# Designing a minibinder against TsaE

The starting design is a helical, 90-residue minibinder that lays helix 1 across its target, with helices 2 and 4 adding contacts. The target is the tRNA threonylcarbamoyladenosine biosynthesis protein TsaE from Candidatus Marinimicrobia.

Target sequence: MSISQPAIGEAEIVTLSAEETFNEGKNFASRLNGGEVIALVGELGAGKTVFTKGLCKGLDVKNPVISPTFTIANEYDADFKIYHFDAYRLSGSEDAAAIGIEDYMMGDGVCIIEWADKVKEIIPEDAMWIYFRHDEDRETGRILRIVSAGDS

Starting design: HIKLDPEAAYDLGNIIDEVEYILIMTKETRDSEVVYKNFKEVADVYMSSDNKQIRDLMSEMFDEFLSLGGTYEALEEVLKLLRKALRENQ

Modelled complex:
Amino acid sequence: MSISQPAIGEAEIVTLSAEETFNEGKNFASRLNGGEVIALVGELGAGKTVFTKGLCKGLDVKNPVISPTFTIANEYDADFKIYHFDAYRLSGSEDAAAIGIEDYMMGDGVCIIEWADKVKEIIPEDAMWIYFRHDEDRETGRILRIVSAGDS
Amino acid sequence: HIKLDPEAAYDLGNIIDEVEYILIMTKETRDSEVVYKNFKEVADVYMSSDNKQIRDLMSEMFDEFLSLGGTYEALEEVLKLLRKALRENQ
């Protein structure tokens, strides 16, 4: 998949299947050194968790990687800690502050936040935002728009 | 045609993600025992849900999976049914 050259700090990737979305997550892992915040936004079934599973695979995570459906956060072990949050049930940034999400984002681990638009006020300016949408031309297709804050 | 409340629709999206992952993970071997074990683990989680719509949906999907032979190919068919259900609720 070739990446188009959009505005500075933005890239768009088209995937044709869940496996390709998984593999894009796996490829993305090479950008991470610890301390990053990755904000994921998109409709139900648009690939956020599949991308996250791929990302964790690229980081050699051995833990089961699942959406934290019944908890707000999961922790995984790699060369650094990975904190996987799902903000779907949060009513806003105040709820996220109450559970301490901001403290995790200040540490040396990587924070992956699904439904991050629900807590946009606490997401740092240097976060990497990834927007997932369905490809209207292909049922299994997805379009990922990656937005970085400047230096990537 | 199932009309899902927002919590059930959210869970359906997560179920689809898990099924897609199982198929990705087992694509090369297509080991039916591994497929069965992993899908049963997903099903057990959602059959324990407080939401009746998700319990009923997952029970239906697991029954369909078994009726189709409980294989990699059976799970591929279940994925199609799950995707259809999500489309009908978007």

Every structure and outcome here reflects how a prediction model sees the interface, and none was measured in a laboratory.

Along helix 1, binder Y10 hydrogen-bonds to target D86, binder D17 lies against target T49 and V50, and binder Y21 and I24 meet target F22. Binder V45 in helix 2 touches target F70, and binder L86 in helix 4 touches target L44. Each mutant is made from, and compared with, the current lead, initially this design.

## The helical face and the L44 contact

What does E20→W do in helix 1?

Result: Predicted binding is much weaker. The glutamate rests against target A18, whereas the tryptophan mutant cannot be placed with confidence. The bulky ring may not fit there.

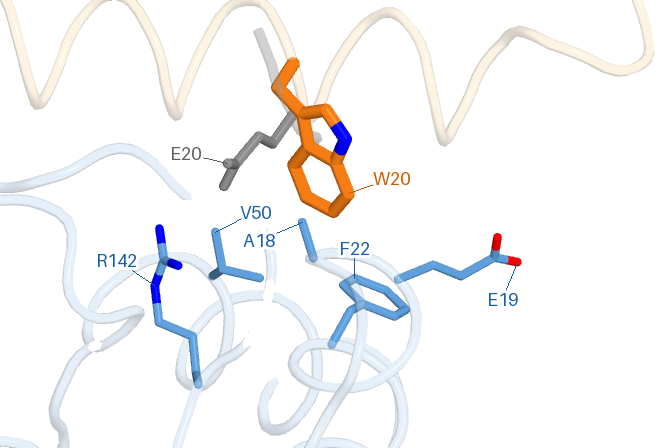
E20→W near target A18, E19 and R142, with the old side chain gray, the new one orange and target residues blue. Only one of the repeated predictions is pictured each time, with dashes for its possible hydrogen bonds; some don't hold up in repeat predictions, and the text doesn't count them.

How does Y21→R, one position along, fare?

Result: By the model, this mutant is far less likely to bind. Tyrosine lies against target F22 and K53, and with arginine no reliable arrangement emerges. Losing a ring beside phenylalanine and adding positive charge beside lysine could both contribute.

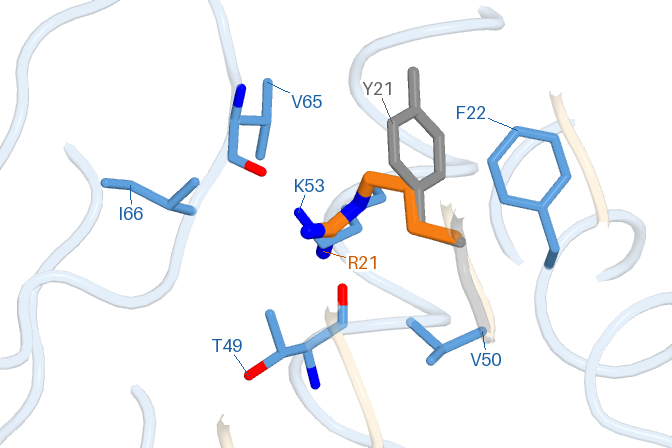
Y21→R, with the mutant laid onto the earlier design's pose, near target F22 and K53.

What follows from L86→F in helix 4?

Result: Predicted binding is sharply reduced. Phenylalanine still touches target L44, but hydrogen bonds from binder P6 to target Y88 and from binder D17 to target T49 disappear. The larger side chain may shift the whole binder.

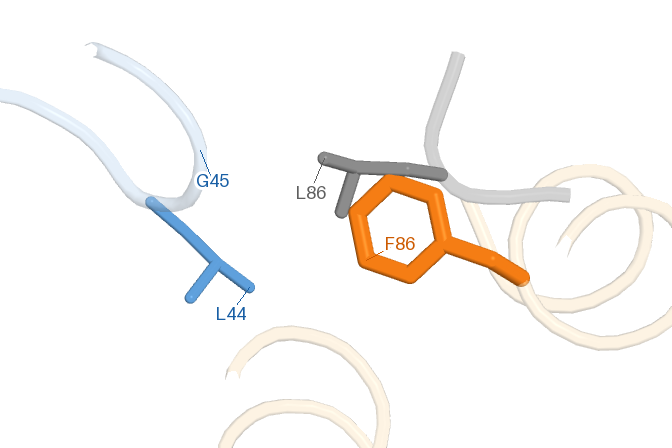
L86→F beside target L44 and G45.

What happens with E18→Y in helix 1?

Result: Predicted binding is weaker. A salt bridge to target K53 gives way to packing against target K53, I66, S67 and P68, while binder Y46 reaches target F70. The added packing apparently does not repay the lost charge pair.

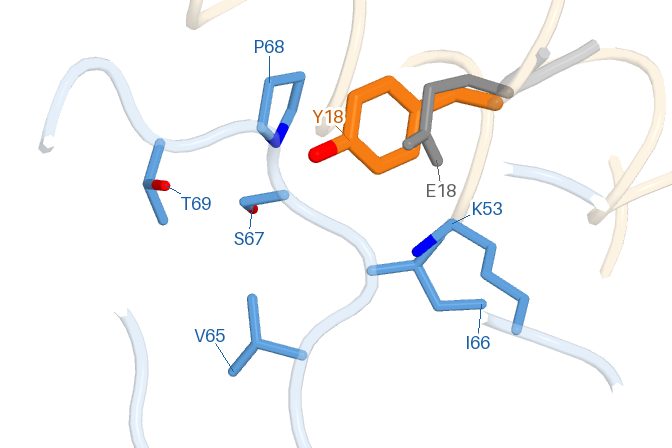
E18→Y near target K53, I66, S67 and P68.

How does I24→F, farther along helix 1, compare?

Result: Predicted binding is stronger, and this mutant becomes the current lead. The ring keeps isoleucine's contacts with target E19 and F22 but leaves target A18. Binder D17 trades its hydrogen bond to target T49 for one to the backbone of target G47, and binder E7 meets target R89. The gain may therefore reflect how the helix settles.

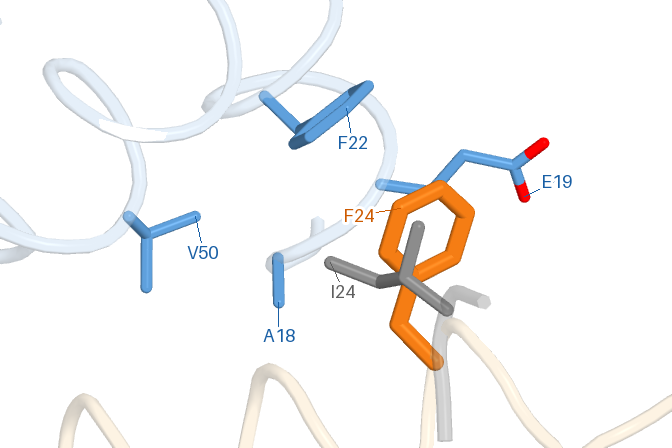
I24→F beside target A18, E19 and F22.

## The loops around F70, L44 and E139

What comes of Y10→H/S49→F, in helix 1 and a binder loop?

Result: Predicted binding is greatly reduced. Histidine hydrogen-bonds to target D86 and W115 but lacks tyrosine's packing against target L44 and D86. Binder F49 adds target T69 to serine's contact with target F70, while binder V45 and Y46 lose that ring. Either substitution could be responsible.

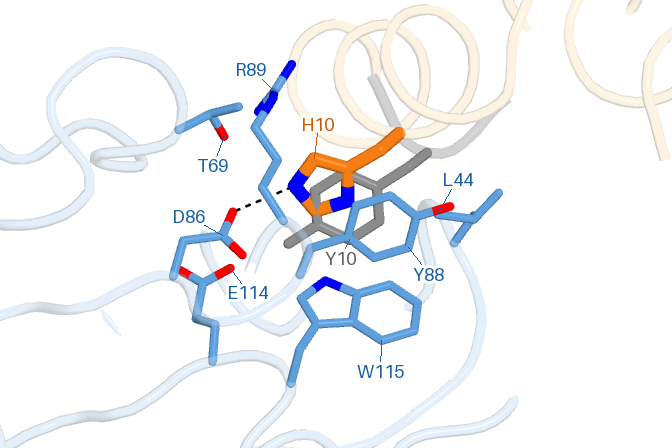
Y10→H among target L44, D86, Y88 and W115.

What does D11→L/A85→I do in helices 1 and 4?

Result: Predicted binding is improved, so both substitutions carry forward. Leucine keeps aspartate's contact with target F70 and gives up its salt bridge to target R89. Binder position 85 has no lasting target contact before or after. A nonpolar neighbor plausibly suits the target's ring, but neither substitution can be credited alone.

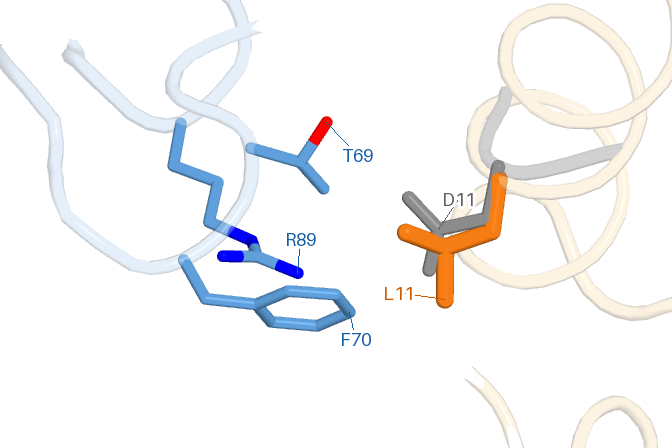
D11→L near target T69, F70 and R89.

How does L86→Q fare?

Result: The model finds binding much less likely. Leucine rests on target L44, whereas the glutamine mutant has no dependable placement. A polar amide is probably a poor partner for that hydrophobic side chain.

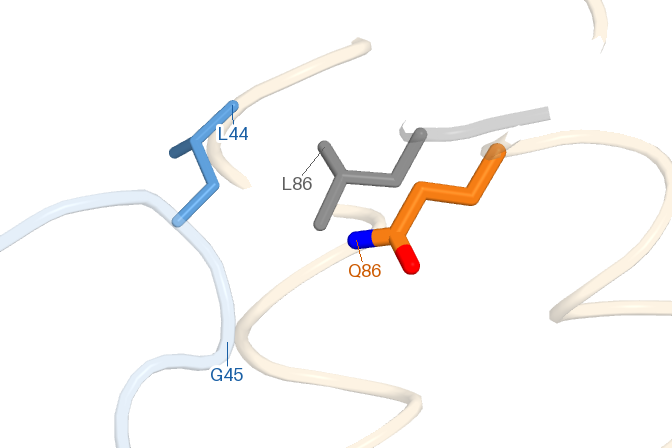
L86→Q beside target L44 and G45.

What about Y46→F/R83→Y, in helices 2 and 4?

Result: Predicted binding is essentially unchanged, and the current lead stays. Binder position 46 touches target F70 with or without its hydroxyl. Tyrosine at binder position 83 keeps the contact with target E139 and removes a positive charge near target R142, yet the pair brings no net gain.

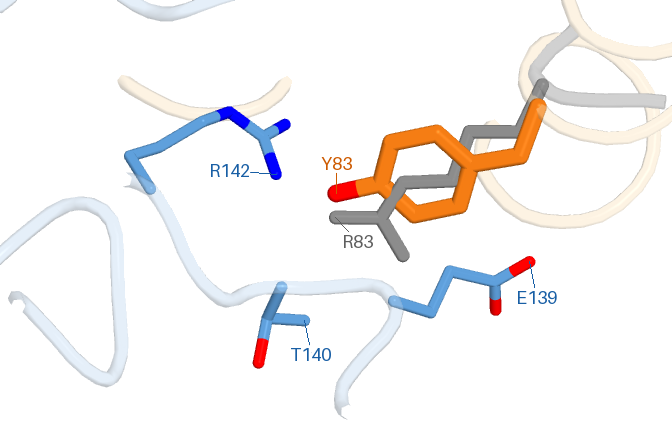
R83→Y near target E139, T140 and R142.

## The helices bearing F22 and K53

What does adding a hydroxyl through F24→Y do?

Result: Predicted binding is far weaker. Both rings contact target E19 and F22, so the contacts do not explain the drop.

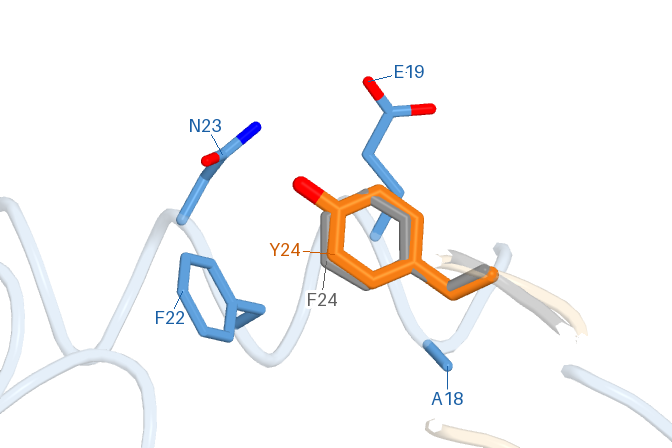
F24→Y near target E19, F22 and N23.

How does F24→N compare?

Result: This mutant is much less likely to bind, by the model. Phenylalanine covers target E19 and F22, but with asparagine the binder's position becomes uncertain. Together with the tyrosine mutant, this suggests that polar groups are unwelcome here.

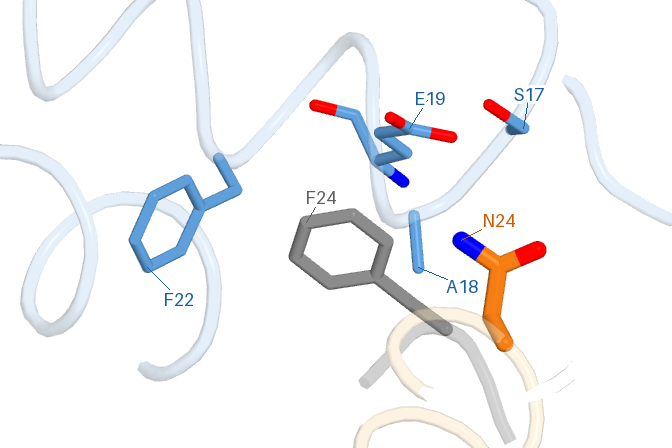
F24→N near target A18, E19 and F22.

What happens when F24→I restores the starting residue?

Result: Predicted binding is about the same, and F24 stays in the current lead. Isoleucine touches target A18 as well as E19 and F22, while binder D17 regains its hydrogen bond to target T49 and loses target G47. Phenylalanine's earlier advantage seems to depend on the surrounding sequence.

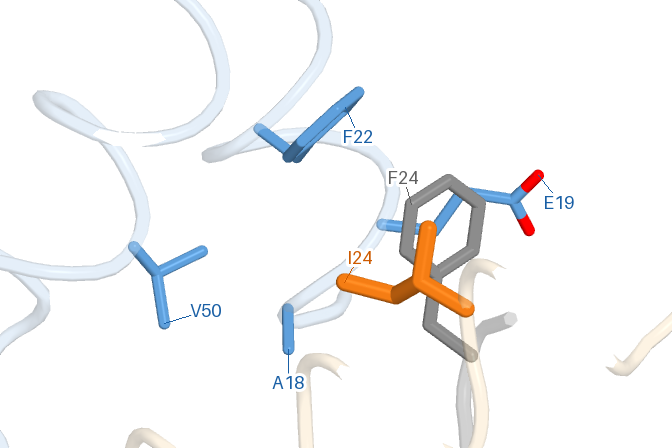
F24→I beside target A18, E19 and F22.

What does removing a charge through E18→N do?

Result: Predicted binding holds roughly level, and the substitution is not kept. The salt bridge to target K53 becomes a hydrogen bond, and asparagine also touches target I66. Since tyrosine offers only packing here and fares worse, a polar link to the lysine may be what matters.

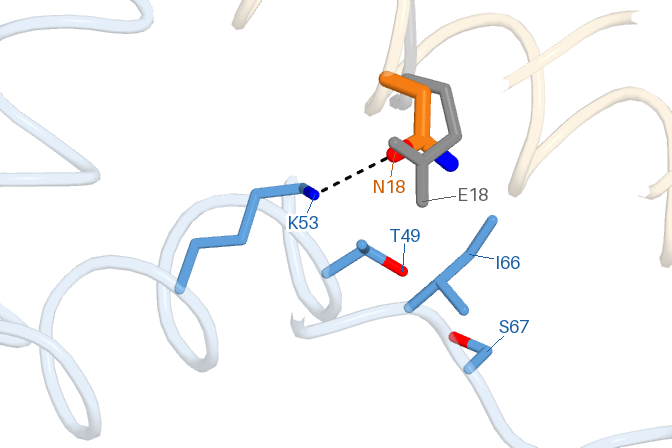
E18→N near target K53 and I66.

## The glycine-rich loop and its flanks

How does lengthening a helix 1 side chain with D17→E turn out?

Result: Predicted binding is stronger, making this the current lead. Aspartate hydrogen-bonds to the backbone of target G47, K48 and T49, and glutamate extends that network to target A46 and V50. This stretch has the sequence of a phosphate-binding loop, whose backbone NH groups cradle negative charge. The extra methylene probably seats the carboxylate deeper among them.

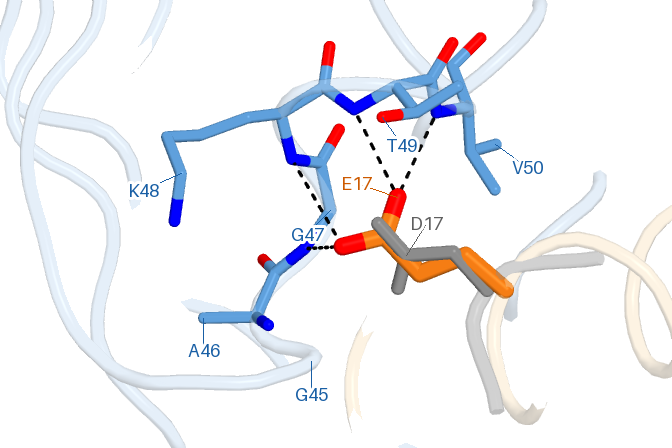
D17→E beside target G45 through V50.

What follows from E17→R/R83→K?

Result: Predicted binding falls steeply. In the current lead, binder E17 occupies the loop and binder R83 touches target E139, but the mutant has no convincing docked position. A positive charge in a site suited to anions is the likelier cause, though the substitutions are not tested separately.

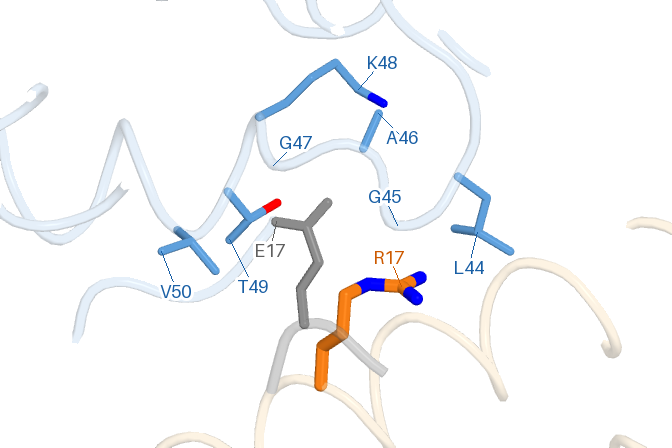
E17→R beside target L44 through V50.

What does A9→I/Y10→R do early in helix 1?

Result: The model rates binding far less likely. Isoleucine presses against target L44, which alanine only grazes, while binder L86 loses that contact. Arginine replaces tyrosine's hydrogen bond to target D86 with a salt bridge but sits near the like-charged target R89. Repulsion, crowding or both may be at work.

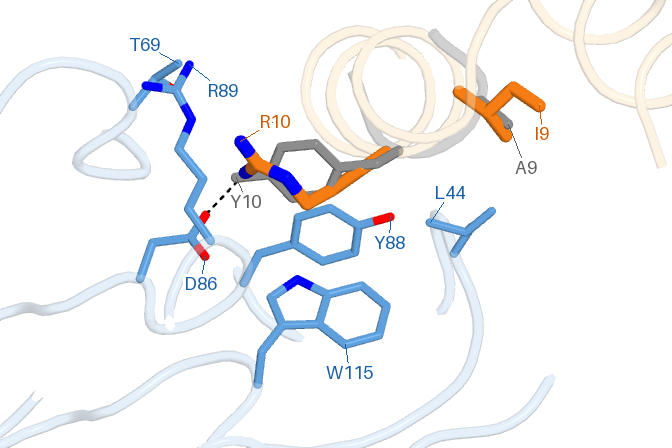
A9→I/Y10→R among target L44, D86, Y88, R89 and W115.

How does F24→I fare with binder E17 in place?

Result: Predicted binding is effectively unchanged, so phenylalanine stays. Isoleucine again adds target A18 to the contacts with target E19 and F22. Binder E18 gains a hydrogen bond to the backbone of target S67, while binder P6 and E17 lose theirs to target Y88 and A46, respectively. These shifts may cancel out.

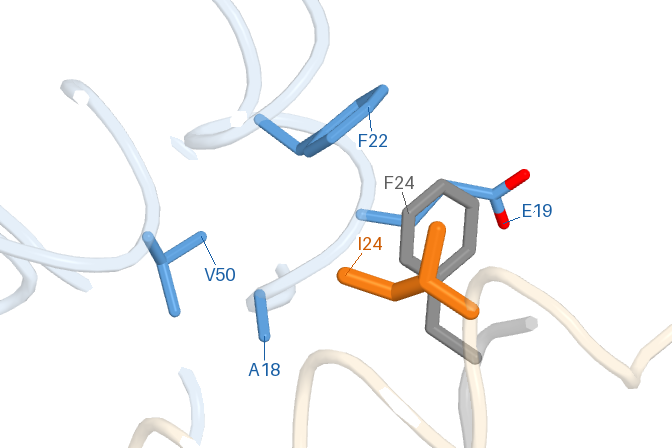
F24→I near target A18, E19, F22 and V50.

## What TsaE wants from a binder

The best design carries D11→L/D17→E/I24→F/A85→I. Its predicted binding is much stronger than the starting design's, and its interface is modelled with confidence.

Final design: HIKLDPEAAYLLGNIIEEVEYILFMTKETRDSEVVYKNFKEVADVYMSSDNKQIRDLMSEMFDEFLSLGGTYEALEEVLKLLRKILRENQ

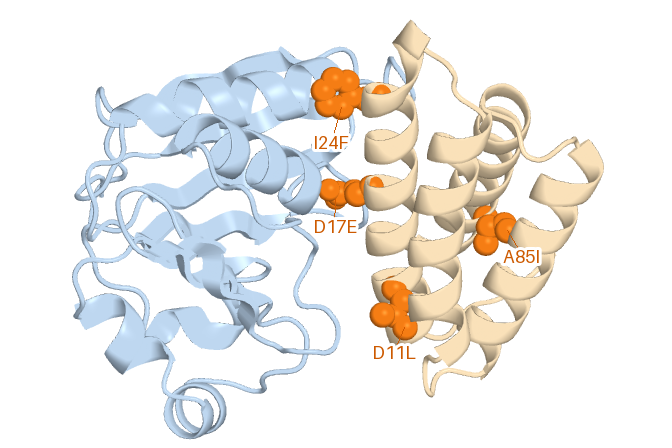
The whole final complex, with the target pale blue, the binder pale orange and side chains that differ from the start shown as orange spheres.

The predictions favor an interface carried by helix 1, with glutamate at binder position 17 reaching into the target's glycine-rich loop. Beside target F22, they favor tyrosine at binder position 21 and a nonpolar residue, phenylalanine or isoleucine, at 24. Binder position 18 does best as a polar partner for target K53, either glutamate or asparagine, and leucine at binder position 86 suits target L44. Binder Y10 against target D86 and binder L11 against target F70 also belong to the favored design, though the evidence for them, as for binder I85, comes only from paired substitutions.

On the binder, the predictions disfavor tryptophan at 20, arginine at 21, tyrosine at 18, tyrosine or asparagine at 24, and phenylalanine or glutamine at 86. Paired substitutions also cast doubt on arginine at 17 and on histidine or arginine at 10.